Biochemist: A cysteine, flanked by an arginine and a proline, sits in a strand at this site on phosphoglucosamine mutase from a Synergistota bacterium. We have the target and a nanobody, each numbered sequentially along its chain.

Target: MLLCDSRGRTLDGDIMLWVIGRWFAKRGVLGAGVTATVMSNMVLEDLLAEDGIKVFRCPVGDRYVLDTMRREGARIGGEQSGHIIALEYANTGDGLCAGILFLKAVAELGEDISTLADRFERYPQVLRNMRVDDKDRIMTSPLVGAAAEEAERLLKGRGRMLLRPSGTEPLIRIFAESRDAGLMNQAADIMEAAIKKAVENHG

Starting binder: DVQLQASGGGSVQAGGSLRLSCVASQNILRFIDTGWYRQVPGSQRERVALIQFGKIFYAGSVEGRFTISRDNAKNSIYLQMNNLKPEDSAVYYCRAASDDDYWGQGTQVTVSS

A model of the two together, with the target as the first chain:
Amino acid sequence: MLLCDSRGRTLDGDIMLWVIGRWFAKRGVLGAGVTATVMSNMVLEDLLAEDGIKVFRCPVGDRYVLDTMRREGARIGGEQSGHIIALEYANTGDGLCAGILFLKAVAELGEDISTLADRFERYPQVLRNMRVDDKDRIMTSPLVGAAAEEAERLLKGRGRMLLRPSGTEPLIRIFAESRDAGLMNQAADIMEAAIKKAVENHG
Amino acid sequence: DVQLQASGGGSVQAGGSLRLSCVASQNILRFIDTGWYRQVPGSQRERVALIQFGKIFYAGSVEGRFTISRDNAKNSIYLQMNNLKPEDSAVYYCRAASDDDYWGQGTQVTVSS
């Protein structure tokens, strides 16, 4: 199910977690916080922190979301894609149920969907796919390690960077996110250059 | 694929200190979450300390006494435990998460009164 605001903007699972999470907190049923995957935008943490609500991150997948919810004591969790798990209603993601819960939360909080969409100012993100010959060699390379330290220092407190080897393809994905798009791109550039050099040094 | 090796546990008197270490077999920037959990028999694992996107979170029971840190060059995370209390006795597990969820084998911490 695809939800849109009055201007046709698509509402994803991250904004649903923000709104439903606040609604659960108001009702005293939130538990320890909200569970989201590694792919959820950093703005989710920022906005939930305004209400004292923690976010617990997990790998992509409903199984991981549910396992993390149980371990941390969170009663709502989900993915950016819109797969929401609310333990008061169901143990699995349900796009239709999530949409209904979101609309009910909006109504009971007395909020406006377009205003919420305006407030949910997503951090810029970049994903770069780097073809490599040996994922394990690259992921253990001292060149890549040193570059990762430099990129993390650049982003300190202002963004994040993650290296994600593909499970099935000869790719390493560089993920970077920052409210400062310049810093985001610089971090990604540092990592791309290091991976290219590590690939060239094979042999 | 990814292995986590935890070490540094042991026996100590109340008020003492221990430093736990966890070494990852791959670049630590692969993981979005790195942290320490602990477990006593018959209970669920509880979060002790977490690094998530450079932000650090502690359980209320250890805040001010425990310090988590990372060394990216050594692919390691550490837990410095000061002013230990008998209720801190547990098996301590390091955890790293990204596309998959990885756990170390655990290291026993025993604090005697």
């Amino acid at each position: 199910m695809l939800l849109c605001d009055s201007r046709g903007r698509t509402l994803d699972g991250d904004i649903m977690l923000w709104v439903i999470g606040r609604w659960f907190a108001k009702r005293g049923v939130l538990g320890a916080g909200v569970t989201a995957t590694v792919m959820s935008n950093m703005v989710l943490e920022d906005l939930l922190a305004e209400d004292g609500i923690k976010v617990f991150r997990c790998p992509v997948g409903d199984r991981y979301v549910l396992d993390t919810m149980r371990r941390e004591g969170a009663r709502i969790g989900g993915e950016q894609s819109g797969h929401i798990i609310a333990l008061e209603y169901a143990n699995t993601g349900d796009g239709l149920c999530a949409g209904i819960l979101f609309l009910k939360a909006v109504a009971e909080l007395g909020e406006d969907i377009s205003t919420l969409a305006d407030r949910f100012e997503r951090y810029p993100q970049v994903l770069r796919n780097m073809r490599v010959d040996d994922k394990d060699r690259i992921m253990t390379s001292p060149l890549v390690g040193a570059a990762a330290e430099e990129a993390e220092r650049l982003l300190k407190g202002r963004g994040r960077m993650l290296l994600r080897p593909s499970g099935t393809e000869p790719l390493i994905r560089i993920f970077a996110e920052s409210r400062d798009a310049g810093l985001m791109n610089q971090a990604a550039d540092i990592m791309e250059a290091a991976i290219k050099k590590a690939v060239e040094n094979h042999g | 694929d990814v292995q986590l090796q935890a070490s540094g546990g042991g026996s100590v008197q109340a008020g003492g200190s221990l430093r736990l270490s966890c070494v990852a077999s791959q670049n630590i920037l692969r993981f979005i979450d790195t942290g320490w959990y602990r477990q006593v028999p018959g209970s669920q694992r509880e979060r002790v300390a977490l690094i998530q996107f450079g932000k650090i979170f502690y359980a209320g029971s250890v805040e001010g006494r425990f310090t988590i840190s990372r060394d990216n060059a050594k692919n390691s995370i550490y837990l410095q435990m000061n002013n230990l209390k008998p209720e801190d006795s547990a098996v301590y597990y390091c955890r790293a998460a990204s596309d998959d969820d990885y756990w170390g084998q655990g290291t026993q911490v025993t604090v005697s009164s």

What do we know about the pair?

Structural biologist: Every structure and outcome here is computed, and none is measured. The starting nanobody has no reliable docked position, so we cannot say what its residues touch.

Biochemist: Then take the mutation F53K, in the binder's CDR2.

Structural biologist: Computed binding goes down. Trading the aromatic ring for a flexible, charged chain leaves the placement uncertain, so no contact explains the drop. The starting sequence remains the working design.

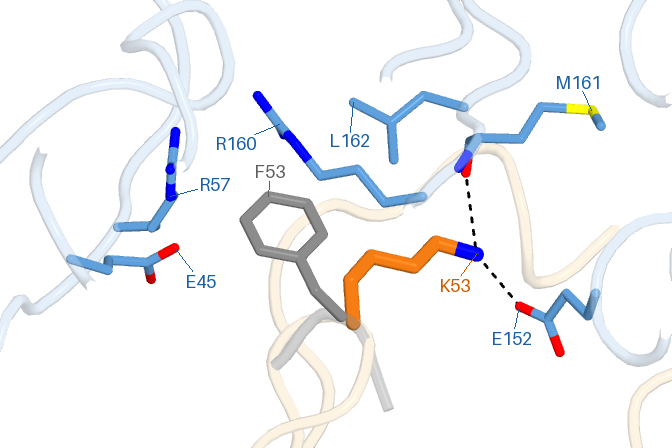
F53K near target Glu45, Arg57 and Arg160, with the old side chain gray, the new one orange and target residues blue. Throughout, dashed lines are the polar contacts of just the one model drawn; the description keeps to bonds found in a majority of the models.

Biochemist: What about S98L/D100I, which replaces two polar CDR3 residues with hydrophobic ones?

Structural biologist: Predicted affinity falls. The binder still has no settled position, and the two effects cannot be separated.

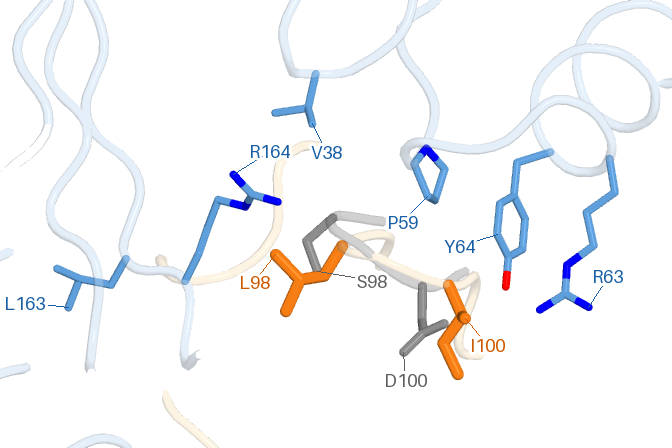
S98L/D100I with target Val38, Pro59, Tyr64 and Arg164.

Biochemist: And L29Y/R30P, in CDR1?

Structural biologist: This variant also lowers computed binding. It adds a ring, removes a charge and restricts the backbone, but without a dependable complex I cannot tell which matters.

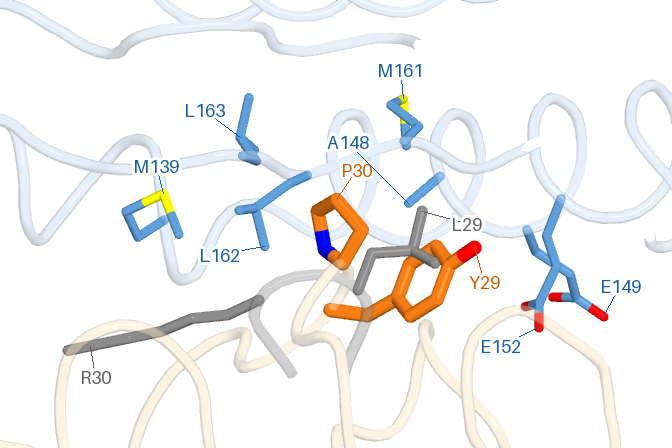
L29Y/R30P with target Met139, Glu149, Glu152 and Met161.

Biochemist: D33Y/Q52K changes CDR1 and CDR2 together. How does it fare?

Structural biologist: Down goes the predicted affinity. The pair makes the binder more positive, and its docking stays unresolved.

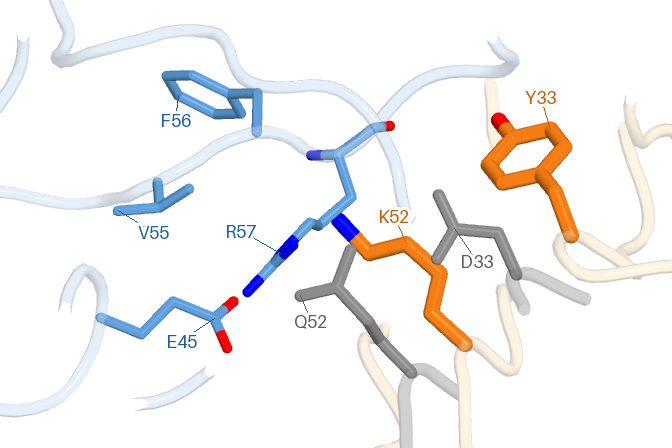
D33Y/Q52K with target Glu45, Val55, Phe56 and Arg57.

Biochemist: N27D keeps the shape of a CDR1 side chain and adds a negative charge.

Structural biologist: Computed binding goes down, again with no trustworthy contacts to explain it.

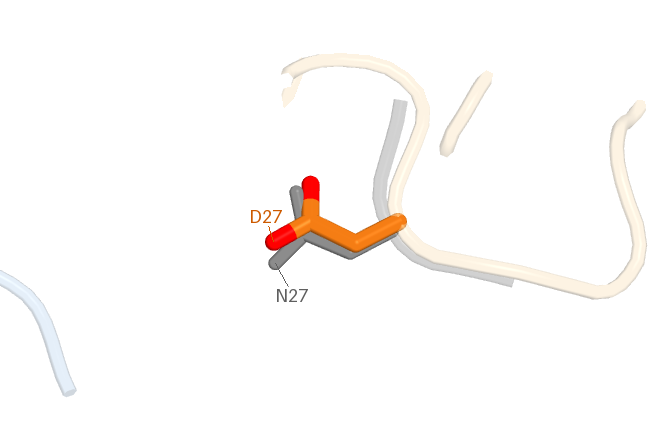
N27D, with the old binder laid onto the new pose and no target residue close enough to draw.

Biochemist: What does S98F do in CDR3?

Structural biologist: Predicted affinity holds about level. The added ring does not settle the binder, and Ser98 stays.

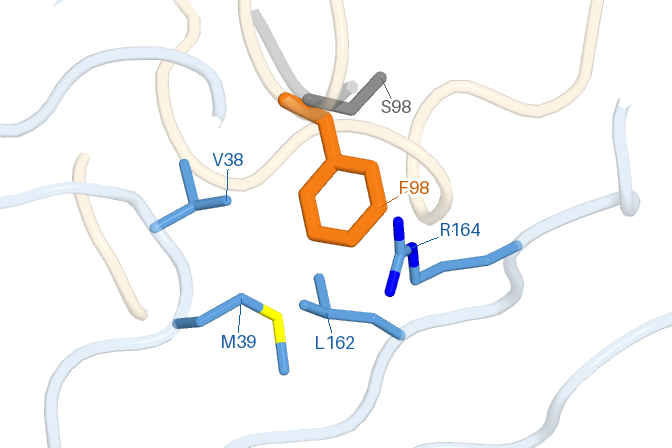
S98F with target Val38, Met39, Leu162 and Arg164.

Biochemist: F31E swaps a CDR1 ring for an acid.

Structural biologist: Predicted affinity falls. The lost hydrophobic surface might matter, but the placement is too uncertain to say.

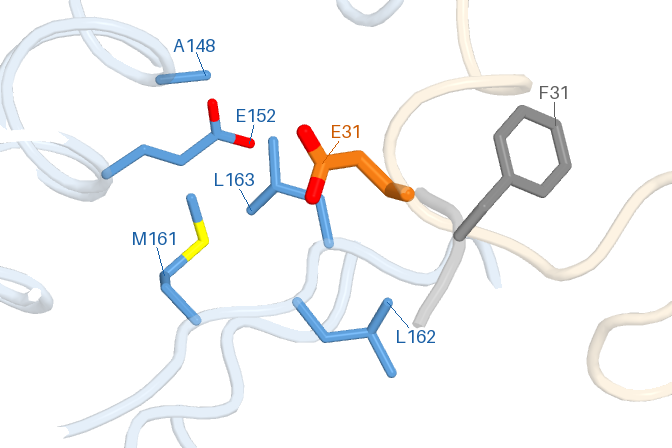
F31E with target Ala148, Glu152, Met161 and Leu163.

Biochemist: And A97I, a larger, branched side chain in CDR3?

Structural biologist: Computed binding goes up, and the nanobody now adopts a well-defined position. Ile97 rests against the target's Cys58 and Pro59. Both offer nonpolar surface, which isoleucine probably covers better than alanine's lone methyl group can. This variant becomes the working design.

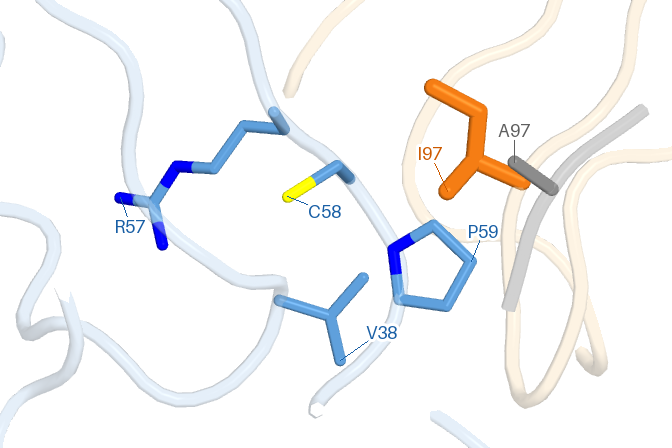
A97I with target Val38, Arg57, Cys58 and Pro59.

Biochemist: With that structure in hand, what does the binder's Phe53 touch, and what follows from F53E?

Structural biologist: The ring lies against target Met42, Glu45, Arg57 and Arg160. With the mutation, predicted affinity falls sharply and the defined position is lost. An acid might seem a match for the arginines, but it would also face Glu45. Since lysine fares poorly here too, I infer that the pocket prefers a ring to either charge.

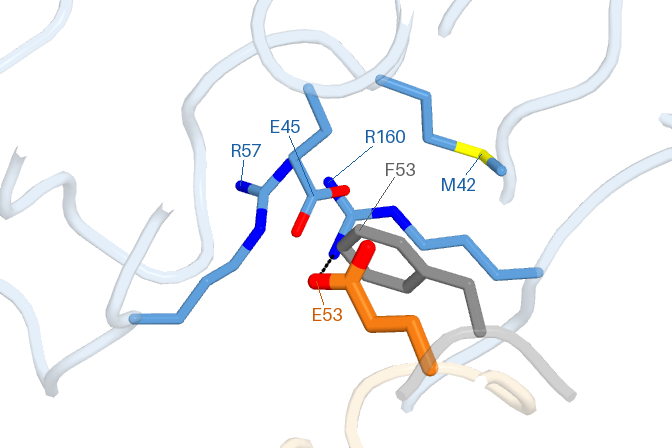
F53E with target Met42, Glu45, Arg57 and Arg160.

Biochemist: How about D100S?

Structural biologist: The binder's Asp100 touches target Tyr64 and hydrogen-bonds to it. Computed binding is essentially unchanged. Serine only grazes Pro59 and Tyr64. Elsewhere, binder Gln26 and Tyr37 reach target Met139 and Arg71 respectively, while binder Leu29 leaves Met161. The gains and losses may cancel, and Asp100 is kept.

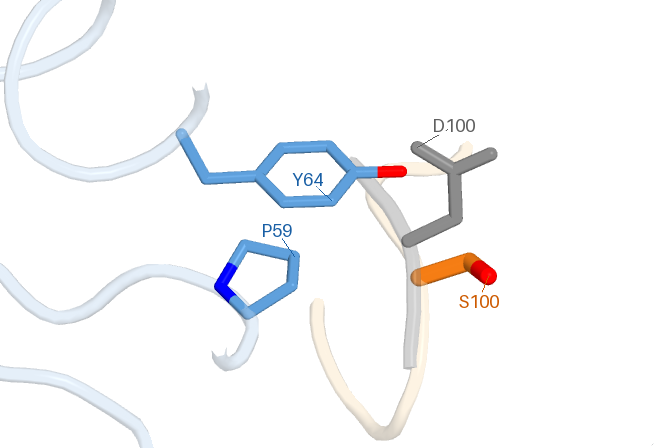
D100S with target Pro59 and Tyr64.

Biochemist: F31M/D99F takes a ring out of CDR1 and puts one into CDR3. What are the old residues doing?

Structural biologist: Very little: Phe31 brushes target Leu162, and Asp99 skims Pro59 and Tyr64. Predicted affinity rises, and the binder shifts. Met31 lies against target Ala148, Met161 and Leu163, while Phe99 nestles among Met39, Leu162, Arg164 and Phe175. Binder Gln26, Arg30 and Tyr37 gain contact with target Met139, Glu149 and Arg71 respectively, as binder Asn27 and Leu29 lose contacts. Both new side chains cover largely hydrophobic patches, a plausible source of the gain, though neither can take the credit alone. Both enter the working design.

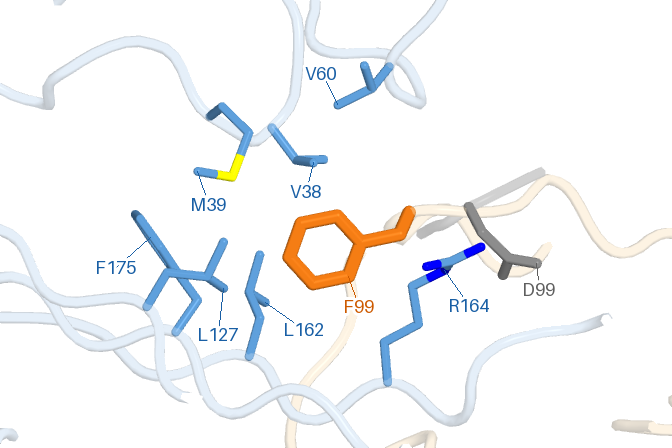
D99F, from F31M/D99F, with target Met39, Leu162, Arg164 and Phe175.

Biochemist: Right beside those positions, what happens with I32H/S98Y?

Structural biologist: Ile32 only just reaches target Leu162, and Ser98 lightly touches Val38 and Pro59. Computed binding goes down. Yet Tyr98 lies along target Leu162, Leu163 and Arg164, hydrogen-bonding to the backbone of the latter two, while His32 grazes the leucines. Binder Arg47 also comes close to target Lys54. That repulsion, or a polar histidine beside leucines, may outweigh the added contacts.

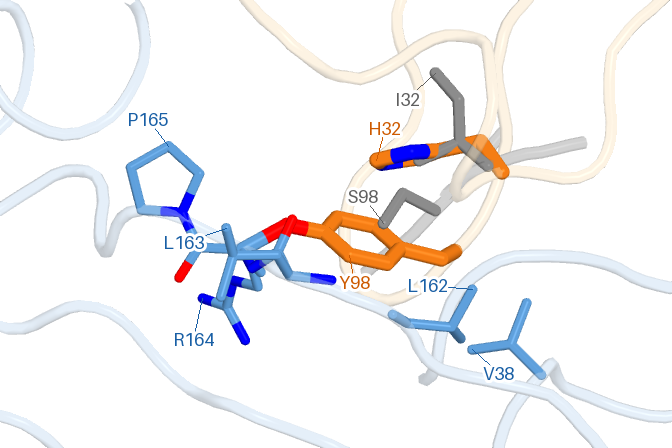
I32H/S98Y with target Val38, Leu162, Leu163 and Arg164.

Biochemist: What is Asp100 doing in the current working design, and how does D100V compare?

Structural biologist: It now forms a salt bridge with target Arg164. Predicted affinity falls steeply, and the binder can no longer be placed with confidence. Valine cannot pair with arginine, and its branching may also disturb the loop. Serine was tolerated before the shift, so the cost may depend on this particular arrangement.

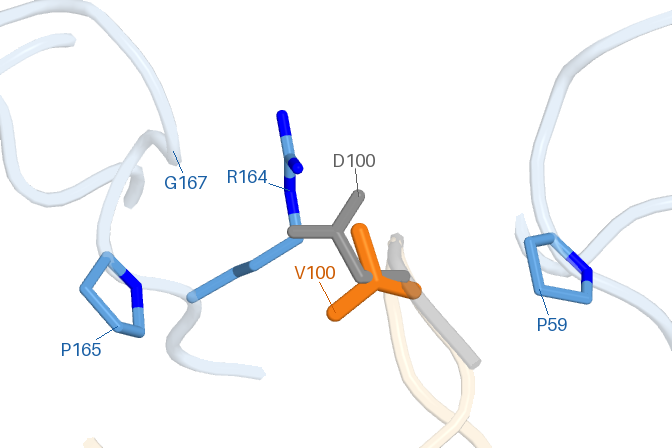
D100V with target Pro59, Arg164, Pro165 and Gly167.

Biochemist: Suppose both neighbors shrink, in F99A/D100S.

Structural biologist: Phe99 sits among target Met39, Leu162, Arg164 and Phe175, and Asp100 has its salt bridge. There is a large drop in computed binding, and no stable placement remains. Removing the ring and the charge together probably strips away much of CDR3's hold, though I cannot divide the loss between them.

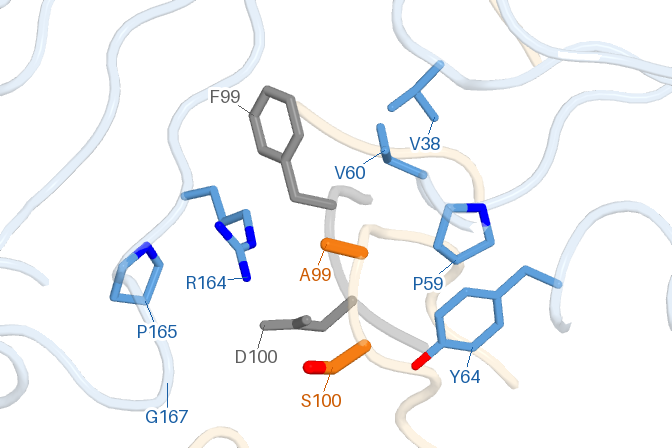
F99A/D100S laid onto the earlier design's pose, with target Val38, Pro59, Val60 and Arg164.

Biochemist: And a bigger ring, F99W?

Structural biologist: Starting from those same Phe99 contacts, predicted affinity falls. Tryptophan keeps them and adds target Val38. Binder Tyr37 gains a hydrogen bond to target Glu72, but binder Gln52 loses its bond to the backbone of target Arg57. The extra bulk may nudge the nanobody out of its best fit.

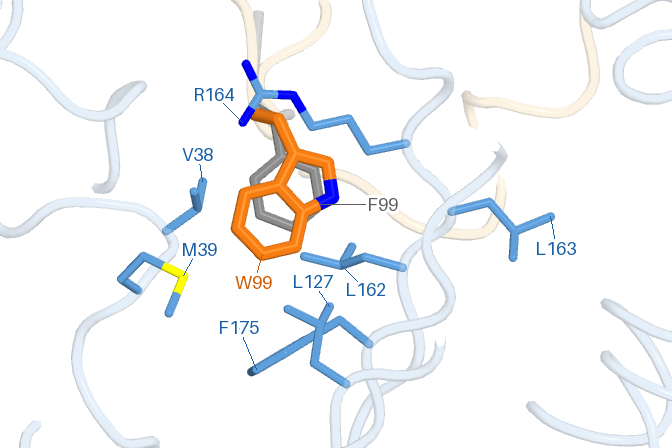
F99W with target Val38, Met39, Leu162, Arg164 and Phe175.

Biochemist: F53Y/D100N adds a hydroxyl to one residue and turns the other into an amide.

Structural biologist: Here Phe53 leans on target Glu45 and Arg160, and Asp100 pairs with Arg164. Computed binding goes down a long way, and the docking becomes uncertain. Asparagine lacks the charge for a salt bridge, and the hydroxyl may crowd the pocket. Either could be responsible, so this variant does not rule out tyrosine on its own.

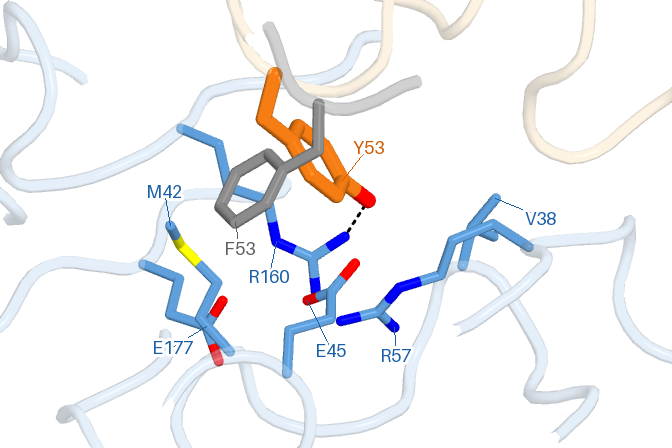
F53Y, from F53Y/D100N, with target Met42, Glu45, Arg57 and Arg160.

Biochemist: What about D33P, in CDR1?

Structural biologist: Asp33 makes only glancing contact with target Arg57. Predicted affinity rises greatly. Proline's contact with Arg57 is just as light, so local packing does not explain the gain. Elsewhere, binder Asn72 gains a hydrogen bond to target Glu152, and Phe99 forms a backbone-to-backbone hydrogen bond with target Val60. Phe99 leaves Phe175, and Asp100 loses its salt bridge, which is evidently dispensable in this arrangement. Proline restricts the backbone and may hold CDR1 in a shape that seats the whole binder better. It joins the working design.

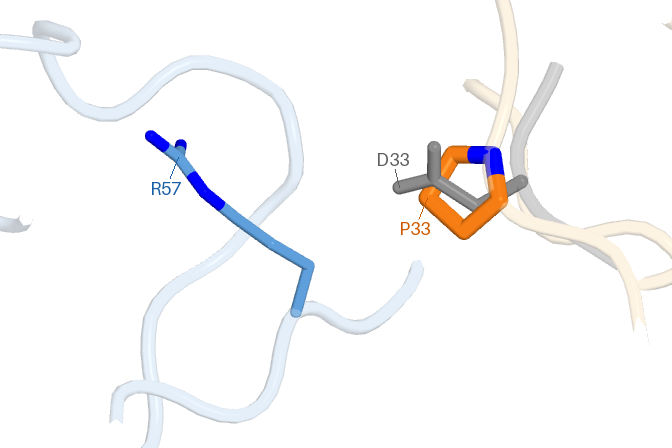
D33P with target Arg57.

Biochemist: How does I28N/K55R turn out?

Structural biologist: Binder Ile28 rests on target Met139 and Leu163, while Lys55 is at the fringe of target Glu45 and Ala49. Computed binding stays about the same. Asn28 keeps Met139 but gives up Leu163, Arg55 forms a salt bridge with target Asp46, and binder Asn27 hydrogen-bonds to the backbone of target Thr140. The polar gains may simply offset the lost packing. Neither mutation is carried forward.

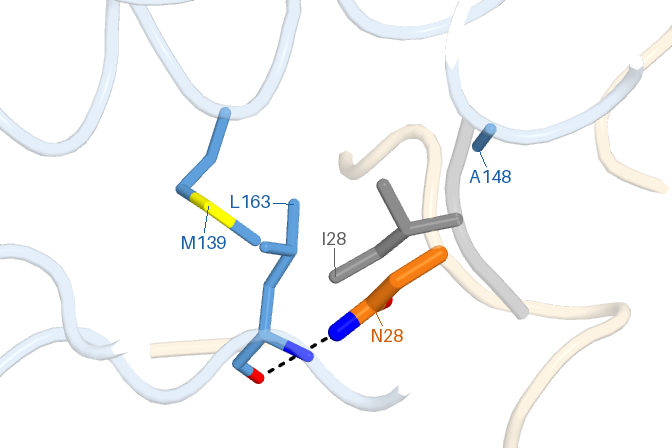
I28N, from I28N/K55R, with target Met139, Ala148 and Leu163.

Biochemist: Which design comes out best overall?

Structural biologist: The one carrying F31M/D33P/A97I/D99F. Its predicted affinity is far above that of the start, and its interface is modelled with confidence.

Final binder: DVQLQASGGGSVQAGGSLRLSCVASQNILRMIPTGWYRQVPGSQRERVALIQFGKIFYAGSVEGRFTISRDNAKNSIYLQMNNLKPEDSAVYYCRAISFDDYWGQGTQVTVSS

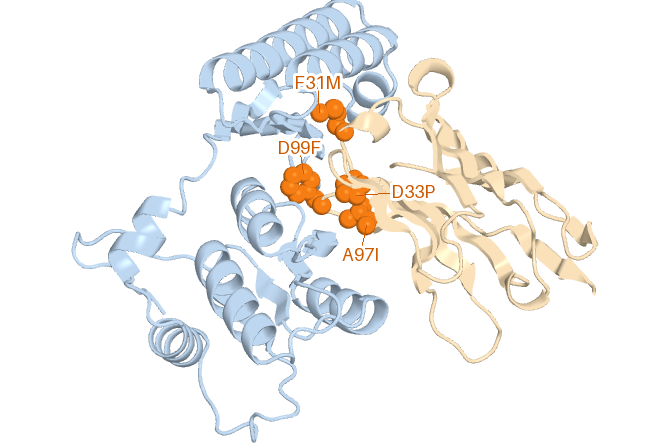
The final complex, with the target pale blue, the binder pale orange and side chains that differ from the start as orange spheres.

Biochemist: So what does this target want from a binder?

Structural biologist: The predictions favor hydrophobic side chains in all three loops. In CDR3, that means isoleucine at 97 against target Cys58 and Pro59, and phenylalanine at 99 against Met39, Leu162 and Arg164, with its backbone bonded to Val60. In CDR2, Phe53 lies against target Arg57 and Arg160. In CDR1, Ile28, Met31 and Ile32 cover target Met139, Met161, Leu162 and Leu163, and proline is favored at 33, probably for its effect on loop shape.

Polar contacts surround that packing in the model. Target Glu152 takes salt bridges from binder Arg30 and Arg70 and a hydrogen bond from binder Asn72. Binder Arg47 pairs with target Glu72, and binder Gln52 bonds to target Glu45 and the backbone of Val55 and Arg57. None of these polar residues is tested alone.

The predictions argue against either charge at binder position 53, an acid at 27 or 31, and tryptophan at 99. Aspartate remains the cautious choice at 100, where no replacement helps, even though its salt bridge is gone. Extra contacts are not enough in themselves: the variants with Tyr98 or Trp99 touch more of the target at those positions and are still predicted to bind less well.